The target was a helix-turn-helix type 11 domain-containing protein from Erwiniaceae, possibly just one domain of the full protein, and the binder was a nanobody.

Target sequence: MLDKTAQDILALALNAPGSLLSAAGVSQRLSLSDNTARSRLKTLASRGLLRALKDGRGLVYQAPASVAKLKQWMGVQG

Starting nanobody: QVQLVETGGGLVQAGGSLRLSCAASGRTSRINIMAWFRQAPGTEREFVALIFYLGSAVYADSVKGRFVISRDNDKNMAYLQMNSLKSEDTAIYYCGALVAEDEDSDDFDDHYDYWGQGTQVTVSS

Backbone model:
Amino acid sequence: MLDKTAQDILALALNAPGSLLSAAGVSQRLSLSDNTARSRLKTLASRGLLRALKDGRGLVYQAPASVAKLKQWMGVQG
Amino acid sequence: QVQLVETGGGLVQAGGSLRLSCAASGRTSRINIMAWFRQAPGTEREFVALIFYLGSAVYADSVKGRFVISRDNDKNMAYLQMNSLKSEDTAIYYCGALVAEDEDSDDFDDHYDYWGQGTQVTVSS
């Protein structure tokens, strides 16, 4: 089961579909340590709930096709 | 099986508030996500808000700052507090739920969705 911090991060991704999230961005928006943000992003990616990508400067994350039902509910294309 | 029943709809003047409730009953499986959608005549069903089991929420841009979704896991209830209502909010509001096939699953593609019958909200100008 995902903890509250992981659910908050997944909610950030879903509130801005298509947007790329960095650990620093998550840390700033949710007032988390960089280590906590990084740890939870890795957990979400390992479970297929976020997709890890390289953005020229490092790892970024976005909601992947494996949450297609949620995207359909929200009216976004996945 | 999970059954969902919405209550709290009605007629309200623009600028007013309403609180919708959704009661879930049936199997004891964890309801990972509860959500509200709405549909006005001649339009497609539109996402309004969803809430994860531990309270993280996602909102459509059109309702951010005016609507608040919440849930009570002990009672299997979800709520939608609707403030600063506009005529554009007039619609039938439907409660939805995503229930895990496996209680430990976080793969939402393995979830089953259930829907209520809807409750009418009419906002007069």

The site took in the target's N-terminus, the helix from Lys4 to Asn15, a patch around Arg47 and Leu49, and the C-terminal region around Leu70, Trp73 and Met74. Numbering runs sequentially along each chain, without an antibody scheme. All structures and outcomes here were model predictions, and none was tested by experiment. Every substitution was made in the nanobody, and each mutant was compared with the template, meaning the best design up to that point.

The first mutant was Asn32His + Gly96Asn. In CDR1, Asn32 had no steady contact, while Gly96 in CDR3 grazed the target's Trp73. The prediction was an improvement on the template. The pose shifted, His32 brushed the target's Met1, and Asn96 hydrogen-bonded to its Lys71. The nanobody's Phe47 and Leu50 reached the target's Val67, while some packing against Trp73 was lost. Either substitution could have been responsible, and both were carried forward.

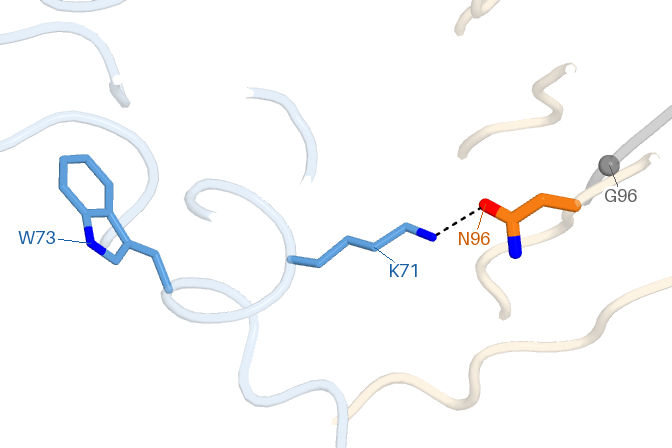
Gly96Asn near Lys71 and Trp73, with the old side chain gray, the new one orange and target residues blue, as in all the close-ups. Throughout, dashed lines are the polar contacts of just the one model drawn; the text counts only contacts that most of the models share.

Next came Ser56Ala + Ala57Thr + Asp109Glu. Ser56 in CDR2 touched the target's Gln7 and hydrogen-bonded to the side chain and backbone of its Asp8. Ala57 lay loosely against the target's Ala11 and Asn15, and Asp109 in CDR3 against Met74 and Gly75. Introducing these substitutions was predicted to lower binding. Thr57 and Glu109 stayed peripheral, and Ala56 kept only the Gln7 contact. Losing the hydroxyl that paired with Asp8 was the likeliest cause, though it was not isolated.

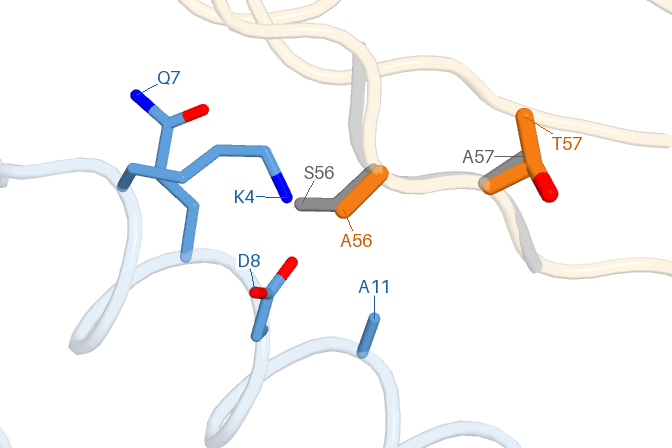
Ser56Ala and Ala57Thr beside the target's Gln7, Asp8 and Ala11.

Val58Trp changed a CDR2 residue seated against the target's Ala11, Leu14 and Asn15. With it in place, the binder was predicted to underperform the template by a wide margin. No reliable pose emerged. Valine suited this close approach to the helix, which probably left no room for an indole ring.

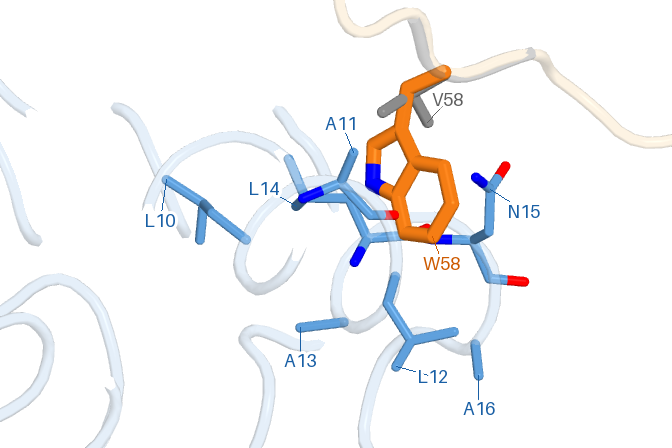
Val58Trp, laid onto the template's pose, by the target's Ala11, Leu14 and Asn15.

Asp110Tyr replaced a CDR3 residue that only skimmed the target's Met74. Computed binding came out about level with the template. Tyrosine skimmed the same methionine, suggesting that this position lay too far out for a larger side chain to help.

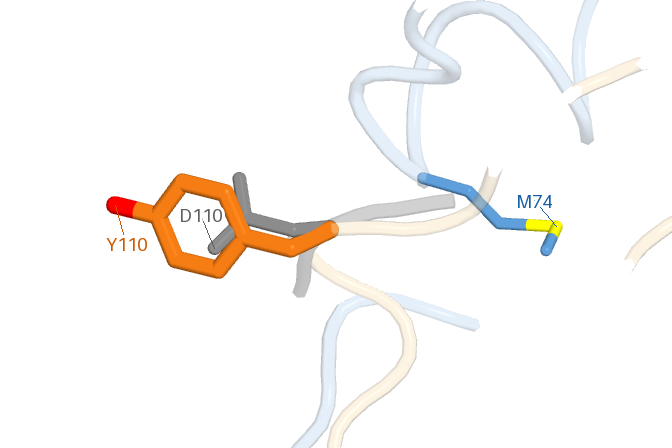
Asp110Tyr near the target's Met74.

Leu54Phe altered a CDR2 residue that rested on the target's Asp3, Lys4 and Gln7 and made a backbone hydrogen bond to Gln7. The model gave an improvement on the template. Phenylalanine kept those contacts. In addition, the nanobody's His32 settled against the target's Met1 and Leu2, and its Tyr53 backbone bonded to Gln7, although Ser56 lost some of its hold. The flat ring may have covered the start of the helix better than leucine did. This mutant became the template.

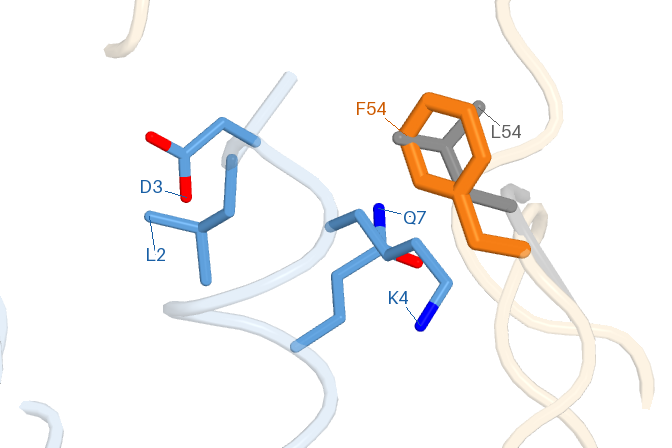
Leu54Phe against the target's Asp3, Lys4 and Gln7.

Phe52Tyr + Tyr59Phe + Phe108Tyr each added or removed a hydroxyl. In CDR2, Phe52 nestled among the target's Gln7, Leu10, Ala11 and Leu14, and Tyr59 bonded through its backbone to Asn15. Phe108 in CDR3 lay against the target's Leu2, Leu49 and Met74. The combination was predicted to lower binding sharply, and it could not be placed with confidence. Burying a hydroxyl without a partner is costly, which might have applied at either 52 or 108.

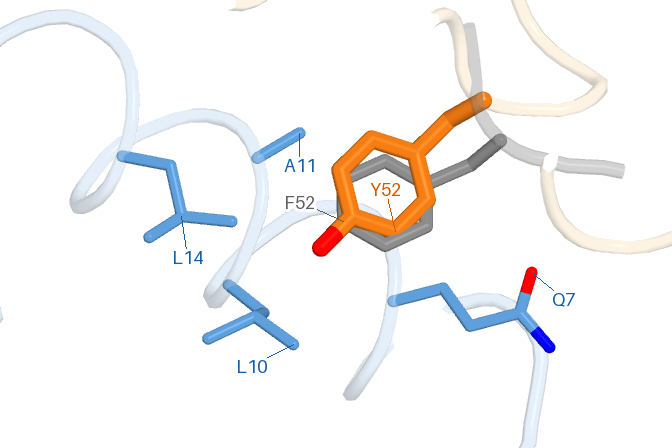
Phe52Tyr among the target's Gln7, Leu10, Ala11 and Leu14.

Asp113Ser removed a CDR3 carboxylate that formed a salt bridge with the target's Lys71. The aspartate also touched Val76 and shared a backbone hydrogen bond with Gln77. With serine in place, the modelled binder roughly matched the template. The pose shifted, and Ser113 lay against the target's Met74 and bonded to its backbone. The nanobody's Phe108 gained the target's Trp73 while its Phe52 lost Leu14. These exchanges apparently balanced, and the template was unchanged.

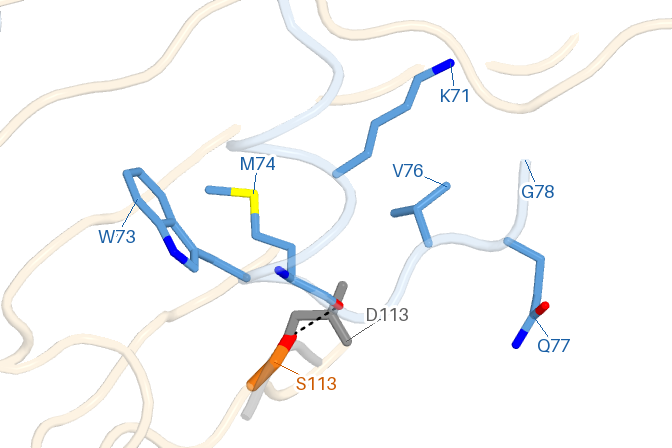
Asp113Ser near the target's Lys71, Met74, Val76 and Gln77.

Leu50Val + Phe54Tyr + Asn96Arg followed. Leu50 in CDR2 touched the target's Val67, Phe54 covered its Asp3, Lys4 and Gln7, and Asn96 bonded to its Lys71. The computed result was a large loss relative to the template. Tyr54 kept the phenylalanine's contacts, but Val50 and Arg96 both met the target's Trp73 instead of the earlier partners. The nanobody's Val58 left Leu14 and its Tyr59 lost the bond to Asn15. A loosened grip on the helix might explain the drop, but no single substitution could be blamed.

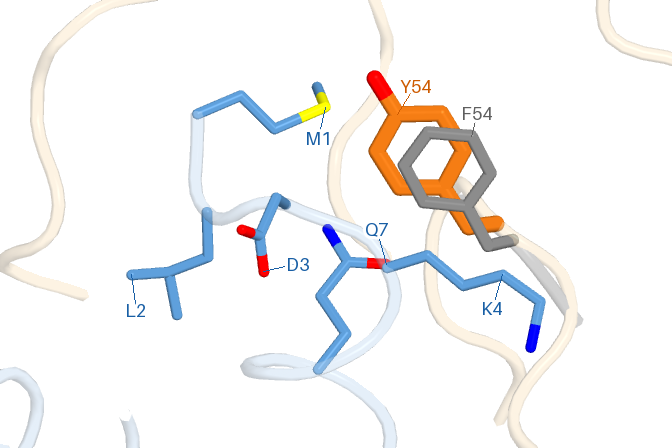
Phe54Tyr beside the target's Asp3, Lys4 and Gln7.

Asp110Asn neutralized a residue with no steady contact in this template. The prediction was essentially no change. Asn110 found a hydrogen bond to the target's Gln77, but such bonds at an exposed edge compete with water and often add little.

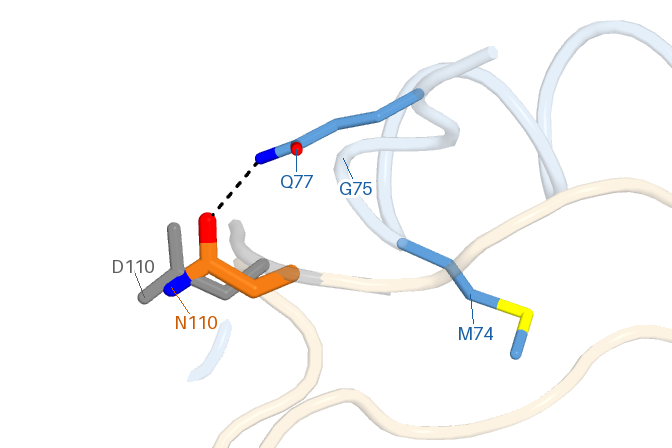
Asp110Asn near the target's Met74, Gly75 and Gln77.

Asp110Asn + Asp113Ser removed both the idle carboxylate and the one paired with the target's Lys71. The pair was expected to leave binding about as it was. The pose shifted and Ser113 again engaged the target's Met74, while Asn110 made no lasting contact. Neither charge seemed essential, and the template was retained.

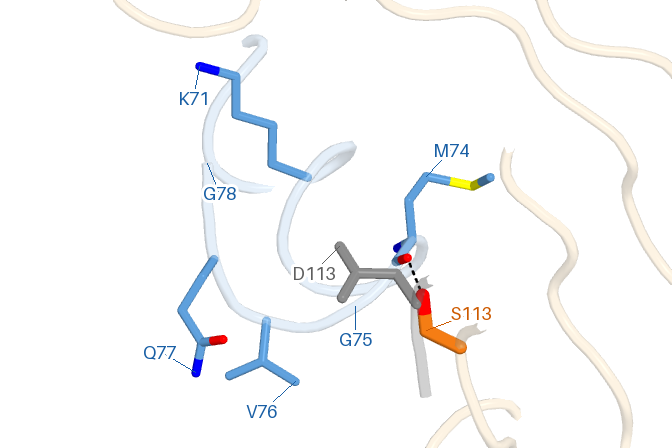
Asp113Ser near the target's Lys71, Met74 and Val76.

In Phe52Thr + Asn96Gln + Ser105Val, the original residues were the ring beside the target's Leu10 and Leu14, the amide bonded to its Lys71, and a CDR3 serine grazing its Met1. This binder was predicted to fall far below the template, and its position on the target was uncertain. Threonine could hardly cover the hydrophobic surface that Phe52 had, although the other substitutions might have contributed.

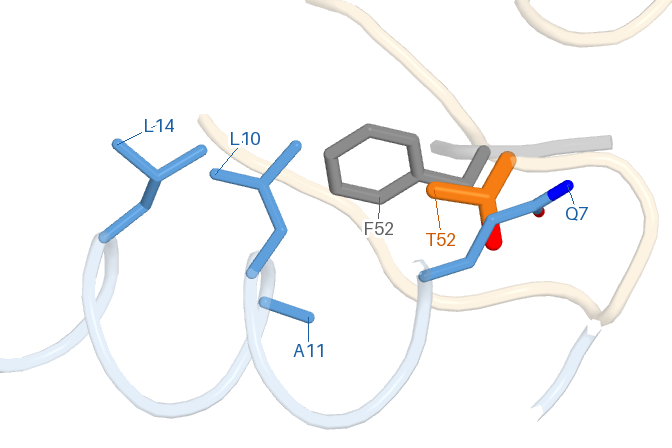
Phe52Thr by the target's Gln7, Leu10, Ala11 and Leu14.

Leu98Val shortened a CDR3 side chain that leaned on the target's Lys71 and Val76. Predicted binding was near parity with the template. Valine reached both only lightly, so close packing there seemed to matter little in this pose.

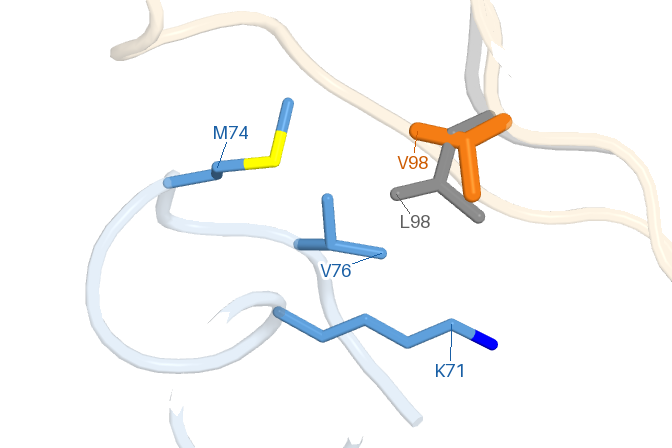
Leu98Val near the target's Lys71, Met74 and Val76.

Leu50Ile + Phe52Arg + Tyr53Phe lay wholly in CDR2. Leu50 touched the target's Val67 and Phe52 its helix face, while Tyr53 touched its Met1 and made a backbone bond to Gln7. The prediction was a severe regression, with no trustworthy pose. Two substitutions were conservative, so suspicion fell on arginine, which would bring a charge against the target's Leu10 and Leu14.

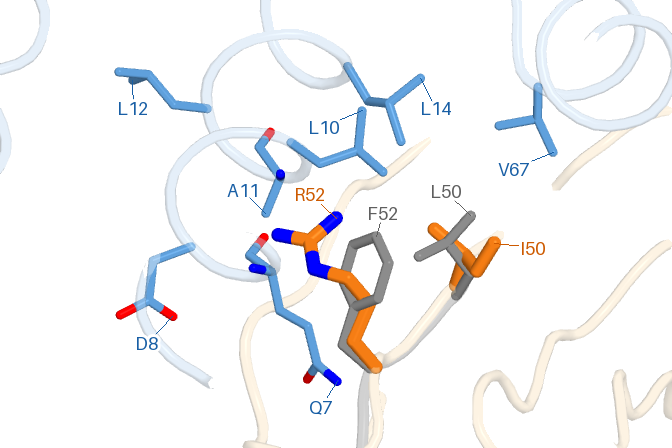
Phe52Arg and Leu50Ile, laid onto the template's pose, near the target's Leu10, Leu14 and Val67.

Phe52Trp + Asp106Phe enlarged the ring on the helix face and replaced a CDR3 aspartate that formed a salt bridge with the target's Arg47 and bonded to the backbone of its Met1. These substitutions were predicted to lower binding greatly, and again no pose was dependable. Tryptophan may have been too bulky, and phenylalanine could not supply the aspartate's polar interactions. Either might have sufficed.

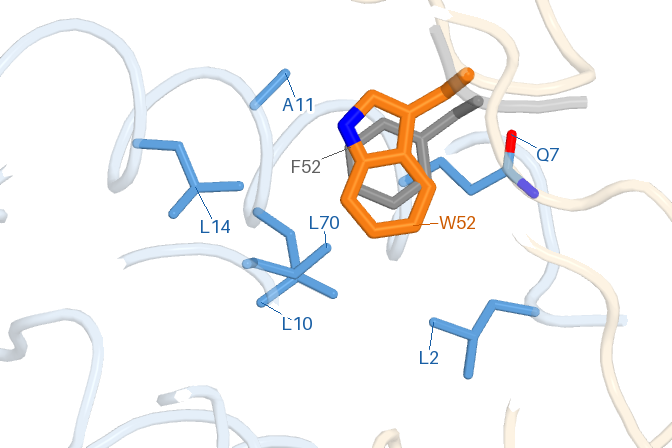
Phe52Trp among the target's Gln7, Leu10, Ala11 and Leu14.

Asn96Gly + Ala97Ile + Asp113Ser lay wholly in CDR3. Asn96 and Asp113 both engaged the target's Lys71, and Ala97 had no steady contact. With these in place, the binder was predicted to outperform the template. Gly96 and Ile97 only brushed the target's Met74, while Ser113 bonded to its backbone. The pose shifted and drew in the nanobody's framework: Glu44 formed a salt bridge with the target's Lys71, the Arg45 backbone bonded to that lysine, and Phe37 met the target's Val76.

Since Asp113Ser alone had been neutral, the gain probably required a change at 96, 97 or both, perhaps by letting the target's tail settle against the framework. All three substitutions entered the template, returning position 96 to glycine.

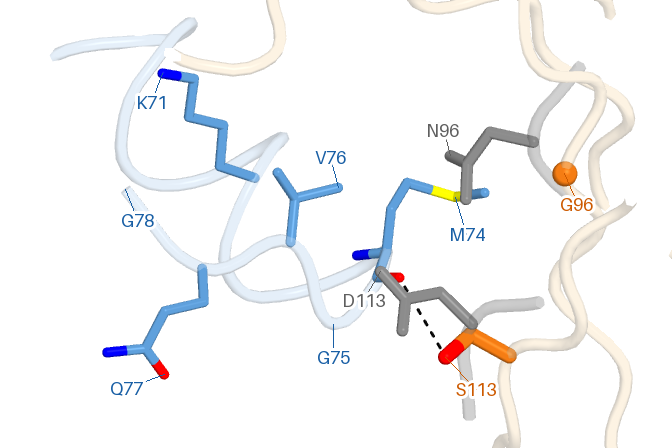
Asp113Ser and Asn96Gly near the target's Lys71, Met74 and Val76.

His32Asn + Phe54Asp came next. His32 now lay against the target's Met1 and Leu2 and bonded to the Leu2 backbone, and Phe54 still covered Asp3, Lys4 and Gln7. The computed result was a heavy loss, without a credible pose. Both substitutions removed a ring, and Asp54 would also have put a negative charge near the target's Asp3.

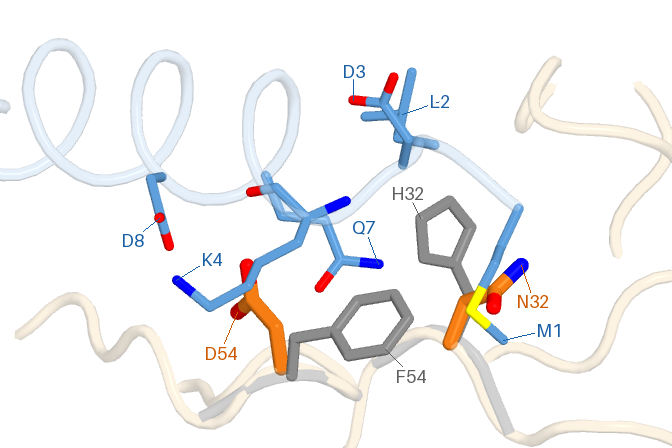
Phe54Asp and His32Asn, laid onto the template's pose, by the target's Met1, Leu2, Asp3 and Gln7.

Phe54Leu + Ser56Ala changed the ring at the start of the target's helix and the serine bonded to its Asp8. The model gave a large regression from the template. Leu54 kept the same neighbors, but Ala56 touched Gln7 instead of bonding to Asp8. The nanobody's His32 lost the target's Leu2, and its Tyr53 lost the bond to Gln7. This mirrored the contacts gained with Leu54Phe, suggesting that the ring helped seat nearby residues, and the missing hydroxyl probably added to the cost.

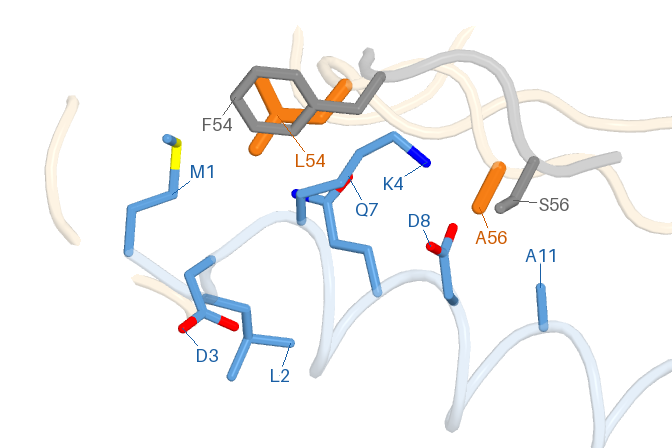
Phe54Leu and Ser56Ala beside the target's Lys4, Gln7 and Asp8.

His32Tyr + Phe54Glu + Val58Leu changed the residues lying on the target's N-terminus, the start of its helix, and its Ala11, Leu14 and Asn15, respectively. Introducing them was predicted to lower binding steeply. The nanobody took a different pose, with Tyr32 on the target's Leu49, Glu54 on Met1, and Leu58 on Gln7, Leu10 and Ala11. An acid at 54 and extra bulk at 58 had each featured in an earlier loss, and either might have displaced CDR2.

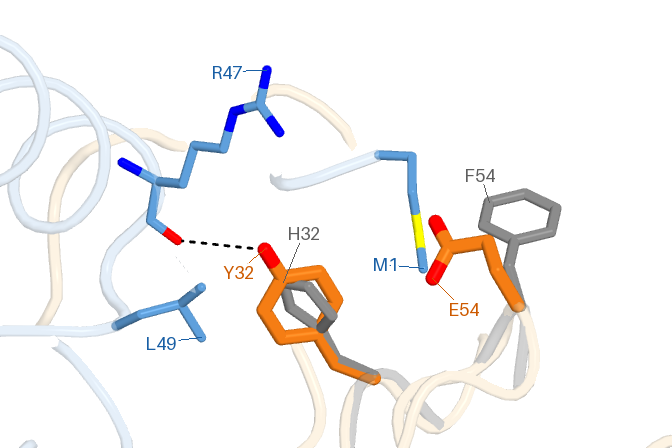
Phe54Glu and His32Tyr, with the template laid onto the new pose, near the target's Met1, Arg47 and Leu49.

The best design overall carried Asn32His + Leu54Phe + Ala97Ile + Asp113Ser. It was predicted to bind far better than the starting nanobody, and its interface was modelled with confidence.

Final nanobody: QVQLVETGGGLVQAGGSLRLSCAASGRTSRIHIMAWFRQAPGTEREFVALIFYFGSAVYADSVKGRFVISRDNDKNMAYLQMNSLKSEDTAIYYCGILVAEDEDSDDFDDHYSYWGQGTQVTVSS

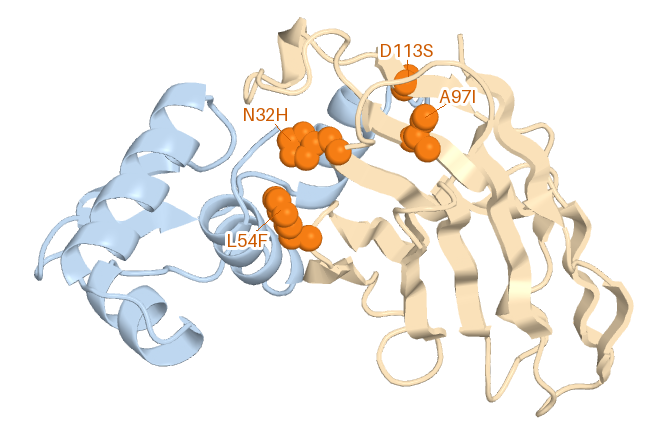
The final complex, with the target pale blue, the nanobody pale orange and side chains that differ from the start as orange spheres.

The predictions favored a binder whose CDR2 fitted closely along the target's first helix. That meant phenylalanine at 54 over Asp3, Lys4 and Gln7, a serine hydroxyl at 56 for Asp8, compact valine at 58, and backbone bonds to Gln7 and Asn15. They also favored keeping Phe52 against Leu10 and Ala11, since every mutant that replaced it lost its pose, though always alongside other substitutions.

Around that core, the favored design held the target's N-terminus with His32, its Arg47 with the acidic Asp106, and its Leu2, Leu49 and Trp73 with the aromatic Phe108. The target's C-terminal region accepted several arrangements, the best combining Gly96, Ile97 and Ser113 with framework contacts to Lys71, Met74 and Val76. Positions 98 and 110 tolerated the changes tried but offered no gain. The predictions argued most directly against great bulk at 58 and, from combined substitutions only, against replacing Phe52, putting an acid at 54 or removing the hydroxyl at 56.